# Editing a nanobody against the RQC P-site tRNA stabilizing factor

The target was the RQC P-site tRNA stabilizing factor from Eubacteriales, or possibly one domain of it.

Target sequence: MRLDKYLKNARIIKRRTIAKEACDKGLVTINGRDAKAGTEVQPGDHLTIAISQPPLHIQVLKVAEHVKKEEAESLYQMTPSPTSADS

Starting nanobody: EVQLVESGGRLVRTGGSLRLSCAASGFTVSSYYMGWFRQAPGKEREVVAAILARTGSTWHADFVKGRFTISRDNAKNTVYLQMNSLKPEDTAVYYCAAAEGLILYYEPDYWGQGTQVTVSS

The site combined a hydrophobic patch, including Ile12, Ile13, Ile51, Leu56 and Met78, with charged residues: Arg11 and Lys14 in a loop, and Lys69 and Glu73 in a helix. The nanobody met it with its three binding loops, CDR1, CDR2 and CDR3. Numbering runs sequentially along each chain and follows no antibody scheme.

Every structure and binding effect here was computed, and none was measured. Each round edited the current lead, the best design so far.

Round 1. Leucine 52 in CDR2, which rested against the target's Glu73 and Met78, was changed to phenylalanine. The predicted effect on binding was neutral, and the edit was dropped. The ring touched the same two residues, so the extra bulk apparently added little.

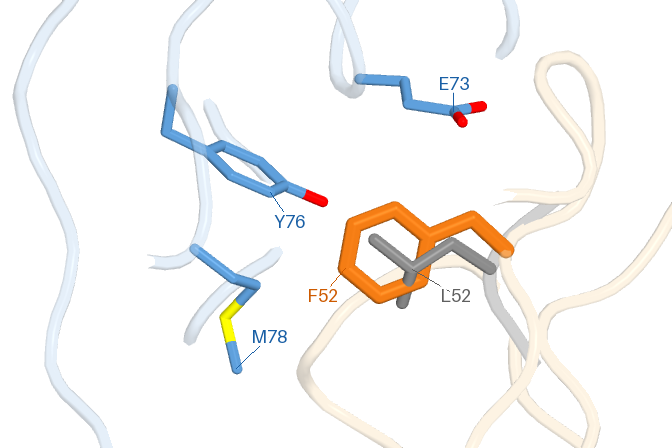
Leucine 52 to phenylalanine, with the old side chain gray, the new one orange, and target residues Glu73, Tyr76 and Met78 blue. Only one of the repeated predictions is pictured each time, with dashes for its possible hydrogen bonds; the description keeps to bonds found in a majority of the models.

Round 2. Arginine 54 in CDR2, which lay against the target's Glu73 and hydrogen-bonded to it through the backbone, was changed to phenylalanine. This sequence was predicted to bind more tightly and became the current lead. Phe54 kept those contacts and also reached Lys69 and Glu70 on the target helix. The nanobody shifted, gaining a backbone bond from its Val47 to target Gln53 and losing the salt bridge from its Glu100 to Lys69. Removing a positive charge near Lys69 may have helped.

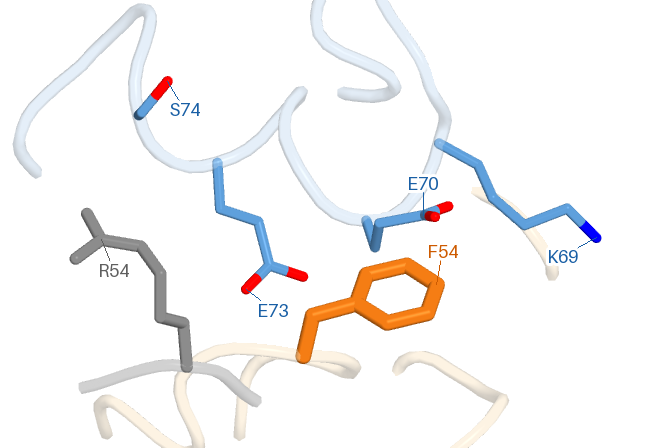
Arginine 54 to phenylalanine, beside target Lys69, Glu70, Glu73 and Ser74.

Round 3. Phenylalanine 54, lying on that helix, was changed to asparagine, and glycine 101 in CDR3, which grazed the target's Arg11 and Ile12, to aspartate. Predicted affinity stood below that of the current lead. Asn54 and Asp101 hydrogen-bonded to the target backbone at Lys69 and Lys14 respectively, but backbone bonds to target Ile12 and Gln53 disappeared. This round alone could not assign the loss to either edit.

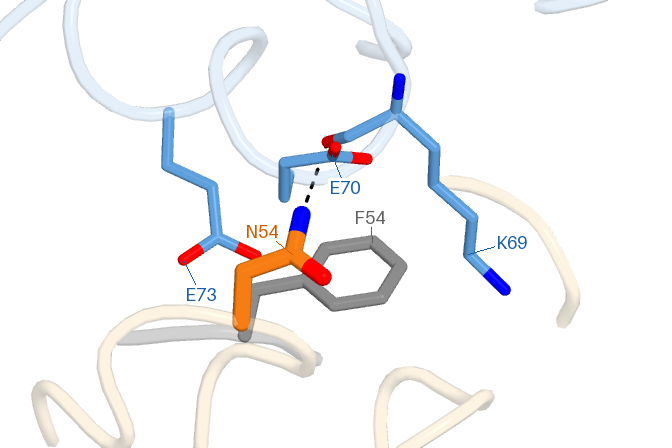
Phenylalanine 54 to asparagine, beside target Lys69, Glu70 and Glu73.

Round 4. Isoleucine 103 in CDR3, nestled among the target's Ile12, Ile13, Ile49, Ile51 and Leu56, was changed to serine. The modelled consequence was preserved binding, and the lead stayed. Ser103 gave up that packing, touched target Lys14, and made backbone bonds to Arg11 as well as Ile12, which perhaps compensated.

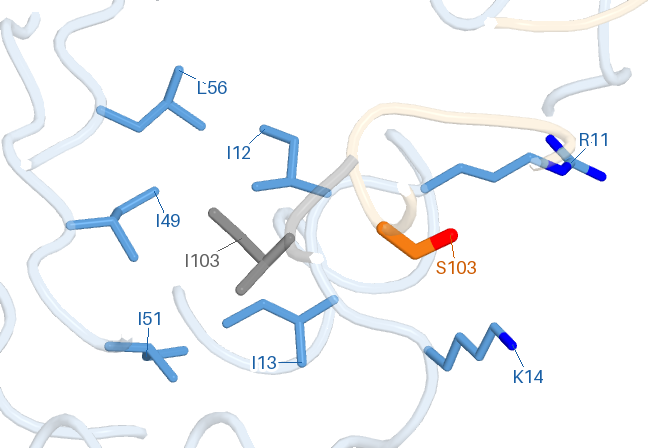
Isoleucine 103 to serine, with target Arg11, Ile12, Ile13, Lys14, Ile49, Ile51 and Leu56.

Round 5. Threonine 55 in CDR2, which hydrogen-bonded to the target's Glu73 through both backbone and side chain, was changed to isoleucine. The computed effect on binding was detrimental. The nanobody shifted, and Ile55 kept only the backbone bond and packing. The carboxylate probably missed threonine's hydroxyl.

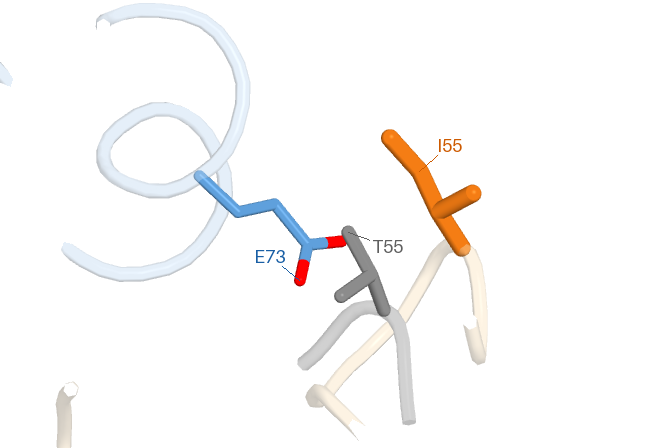
Threonine 55 to isoleucine, beside target Glu73.

Round 6. Leucine 52, in contact with the target's Glu73 and Met78, was changed to asparagine. The sequence was predicted to bind far more loosely. The nanobody could not be placed reliably, leaving no contacts to interpret. Since phenylalanine had been tolerated, this position likely needed a hydrophobic side chain.

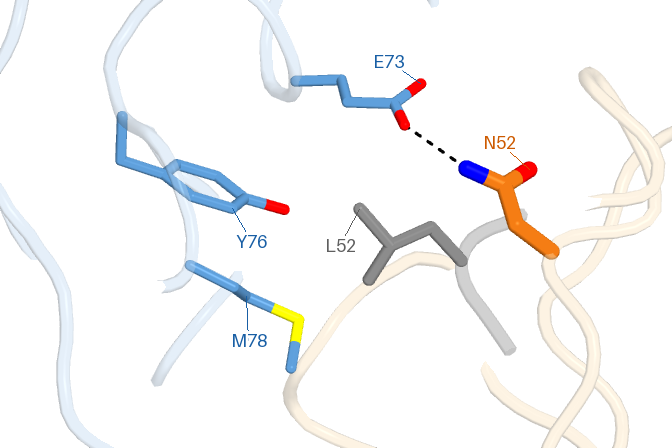
Leucine 52 to asparagine, with target Glu73, Tyr76 and Met78.

Round 7. Alanine 53 in CDR2, whose backbone hydrogen-bonded to the target's Glu73, was changed to asparagine. Expected affinity fell below the current lead's. Asn53 lost the bond and only brushed Glu73, suggesting that a larger side chain disturbed the loop's fit.

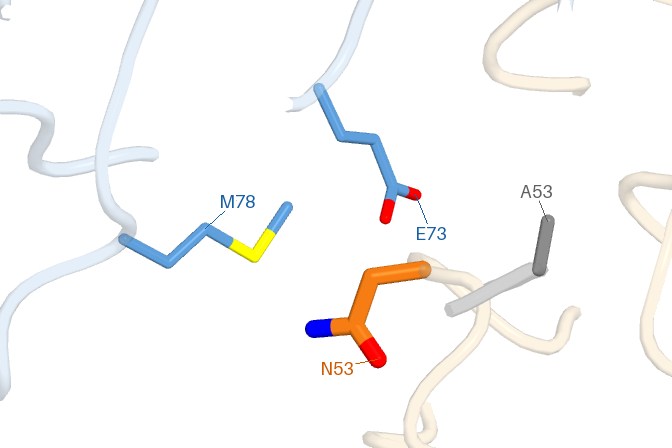
Alanine 53 to asparagine, with the old binder laid onto the new pose, near target Glu73 and Met78.

Round 8. Threonine 55, with its two hydrogen bonds to the target's Glu73, was changed to histidine. The predicted consequence was weakened binding. Like isoleucine, His55 kept the backbone bond but lost the side-chain one. Polarity alone seemed insufficient without threonine's short, well-placed donor.

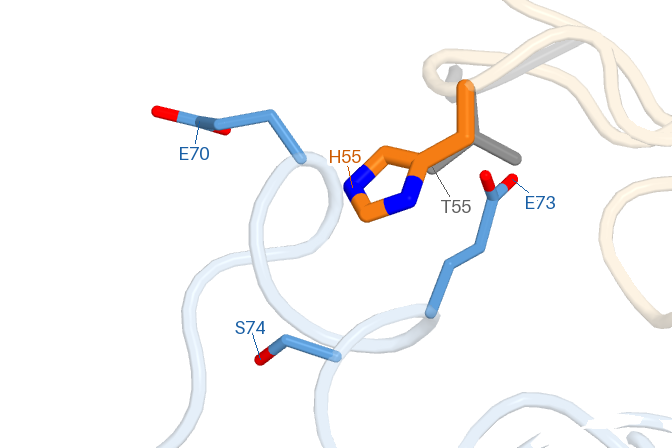
Threonine 55 to histidine, beside target Glu70, Glu73 and Ser74.

Round 9. Aspartate 109 in CDR3, which formed a salt bridge with the target's Lys14, was changed to leucine. The modelled effect on binding was neutral. Leu109 found no consistent partner, so the bridge was probably worth little, as is common for charge pairs exposed to water.

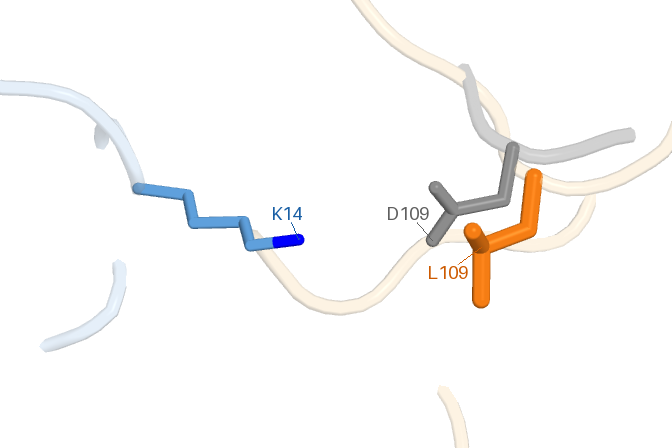
Aspartate 109 to leucine, near target Lys14.

Round 10. Phenylalanine 54, which spanned the target's Lys69, Glu70 and Glu73, was changed to tyrosine. The sequence was predicted to bind about as tightly as before. Tyr54 made the same contacts, and its hydroxyl gained no evident partner.

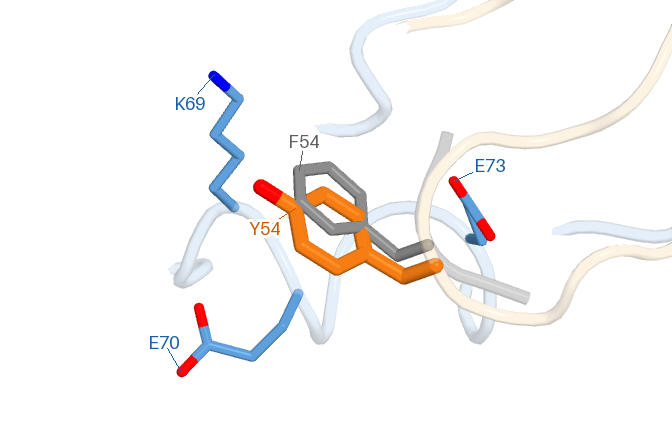
Phenylalanine 54 to tyrosine, beside target Lys69, Glu70 and Glu73.

Round 11. Tryptophan 59 in CDR2, which covered the target's Pro54, Leu56 and Met78, was changed to leucine. Computed affinity stood below that of the current lead. Leu59 reached only Met78, and the nanobody's Val47 and Phe63 lost their hold on target Gln53 and Pro54. The broad ring likely helped seat that target loop against the framework.

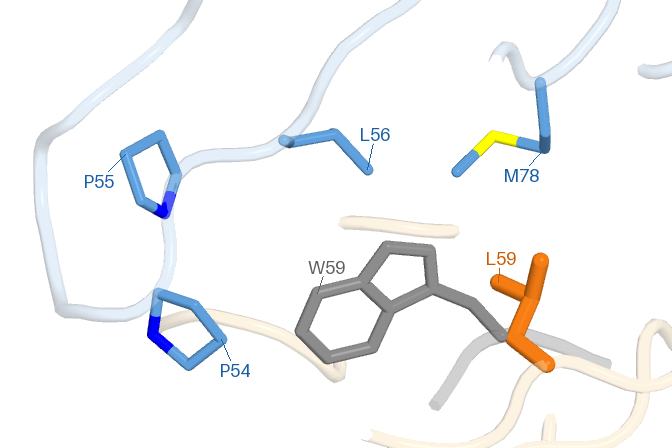
Tryptophan 59 to leucine, with target Pro54, Pro55, Leu56 and Met78.

Round 12. Phenylalanine 54, against the target's Lys69, Glu70 and Glu73, was changed to asparagine, this time alone. The predicted consequence was preserved binding. Asn54 added hydrogen bonds to Glu73 and the backbone of Lys69, plausibly offsetting the lost ring. This pointed to Asp101, alone or in combination, as the liability in round 3.

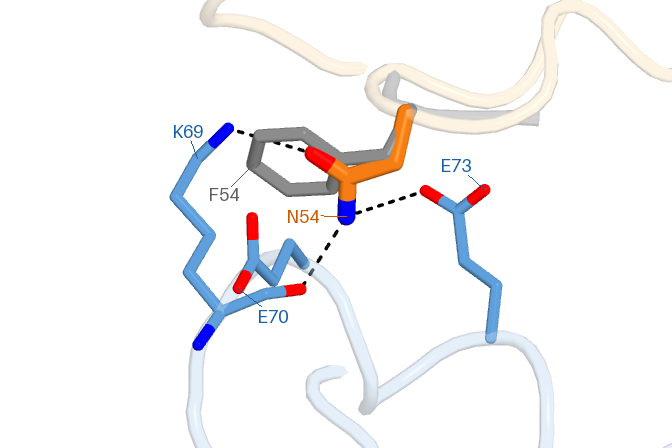
Phenylalanine 54 to asparagine, with target Lys69, Glu70 and Glu73.

Round 13. Tyrosine 106 in CDR3, which in the current lead only skimmed the target's Glu21, was changed to lysine. The expected effect on binding was neutral. Lys106 sat near the target's Lys25, but any repulsion between the like charges appeared to cost little.

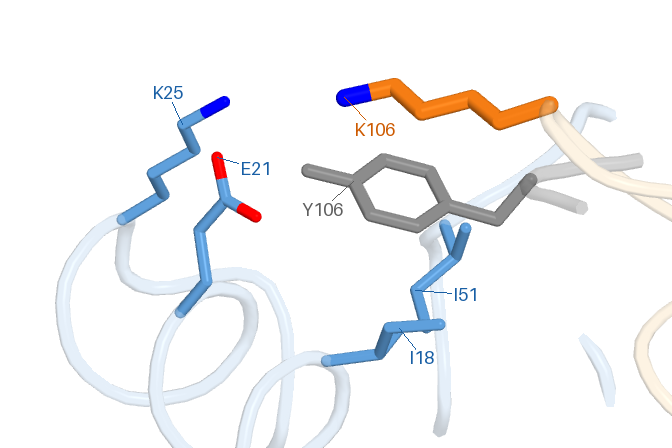
Tyrosine 106 to lysine, near target Ile18, Glu21, Lys25 and Ile51.

Round 14. Tyrosine 106, with its glancing contact to target Glu21, was changed to valine. The sequence bound with about the same predicted tightness, so the round 2 design remained the lead. Val106 settled against the target's Ile18 and Ile51, while the nanobody's Leu102 lost touch with target Met78, possibly an even trade.

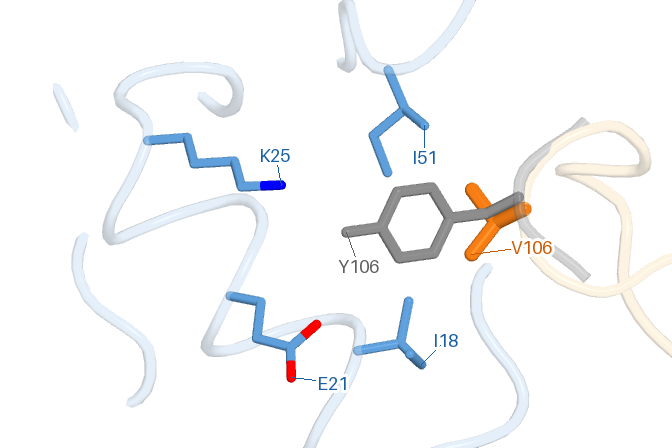
Tyrosine 106 to valine, near target Ile18, Glu21, Lys25 and Ile51.

Round 15. Isoleucine 103, on the target's hydrophobic patch, was changed to serine, and tyrosine 106, near target Glu21, to phenylalanine. Predicted affinity stood far above the current lead's, and both edits were carried forward. The pose shifted, and Phe106 took over the packing on target Ile12, Ile13, Ile49, Ile51 and Leu56. Ser103 touched target Lys14 and made a backbone bond to Arg11. Serine alone had been neutral, so phenylalanine mattered in its presence. Serine may have made room for the ring, but Phe106 was never tried without it.

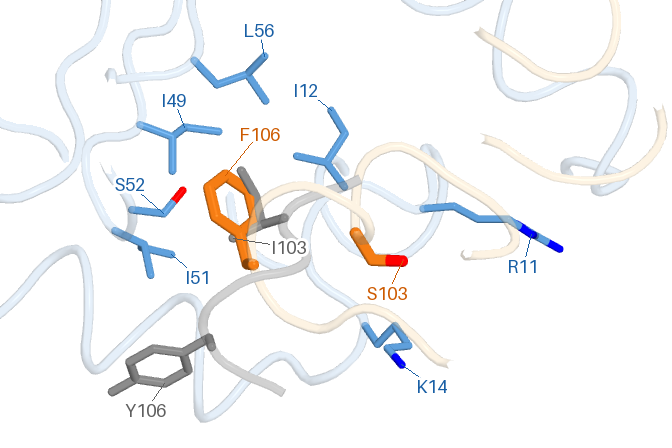
Isoleucine 103 to serine and tyrosine 106 to phenylalanine, with target Arg11, Ile12, Lys14, Ile49, Ile51, Ser52 and Leu56.

Round 16. Tyrosine 105 in CDR3, which leaned on the target's Leu56 and Met78 and made a backbone hydrogen bond to Ser52, was changed to phenylalanine. The modelled consequence was strengthened binding, making this the current lead. Phe105 packed against all three residues, though without the hydrogen bond. Shedding the hydroxyl probably made the ring easier to bury on this largely nonpolar surface.

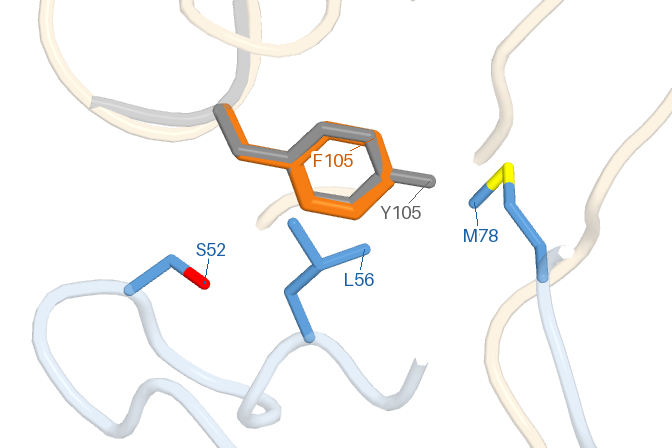
Tyrosine 105 to phenylalanine, beside target Ser52, Leu56 and Met78.

Round 17. Leucine 102 in CDR3, which sat among the target's Ile12, Leu56, Tyr76 and Met78 with a backbone bond to Arg11, was changed to asparagine. The predicted effect on binding was severely detrimental. Asn102 kept the backbone bond and gained a hydrogen bond to Tyr76, but lost Leu56 and Met78. One polar bond apparently could not repay the cost of placing an amide in hydrophobic surroundings.

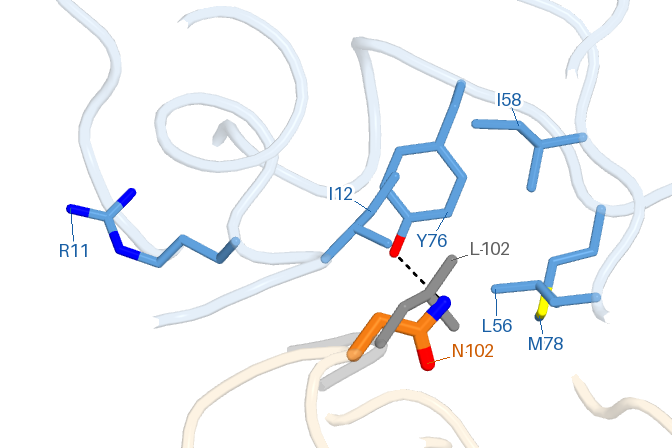
Leucine 102 to asparagine, with target Arg11, Ile12, Leu56, Ile58, Tyr76 and Met78.

The best design came from round 16. It carried arginine 54 to phenylalanine, isoleucine 103 to serine, and tyrosines 105 and 106 to phenylalanine. Its interface was confidently modelled, and its predicted binding was far stronger than the starting nanobody's.

Final sequence: EVQLVESGGRLVRTGGSLRLSCAASGFTVSSYYMGWFRQAPGKEREVVAAILAFTGSTWHADFVKGRFTISRDNAKNTVYLQMNSLKPEDTAVYYCAAAEGLSLFFEPDYWGQGTQVTVSS

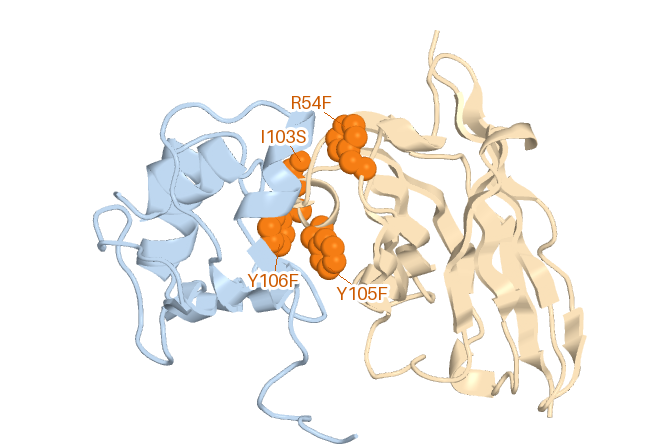
The final complex, with the target pale blue, the nanobody pale orange, and side chains that differ from the start as orange spheres.

The predictions favored a binder that covered the target's hydrophobic patch with nonpolar CDR3 side chains: Leu102, Phe105 and Phe106, accompanied by a small serine at 103. Backbone bonds from binder positions 102 and 103 tied that loop to target Arg11. In CDR2, they favored a hydrophobic residue at 52 against target Met78, a broad tryptophan at 59 against target Pro54, and hydrogen bonds around target Glu73, supported by the binder's small Ala53 and the hydroxyl of Thr55. Binder position 54 accepted phenylalanine, tyrosine or asparagine, all uncharged, and the salt bridge from 109 was dispensable.

The choices they disfavored in the binder were asparagine at 52 or 102 above all, along with asparagine at 53, arginine at 54, loss of the hydroxyl at 55, the smaller leucine at 59, and probably aspartate at 101.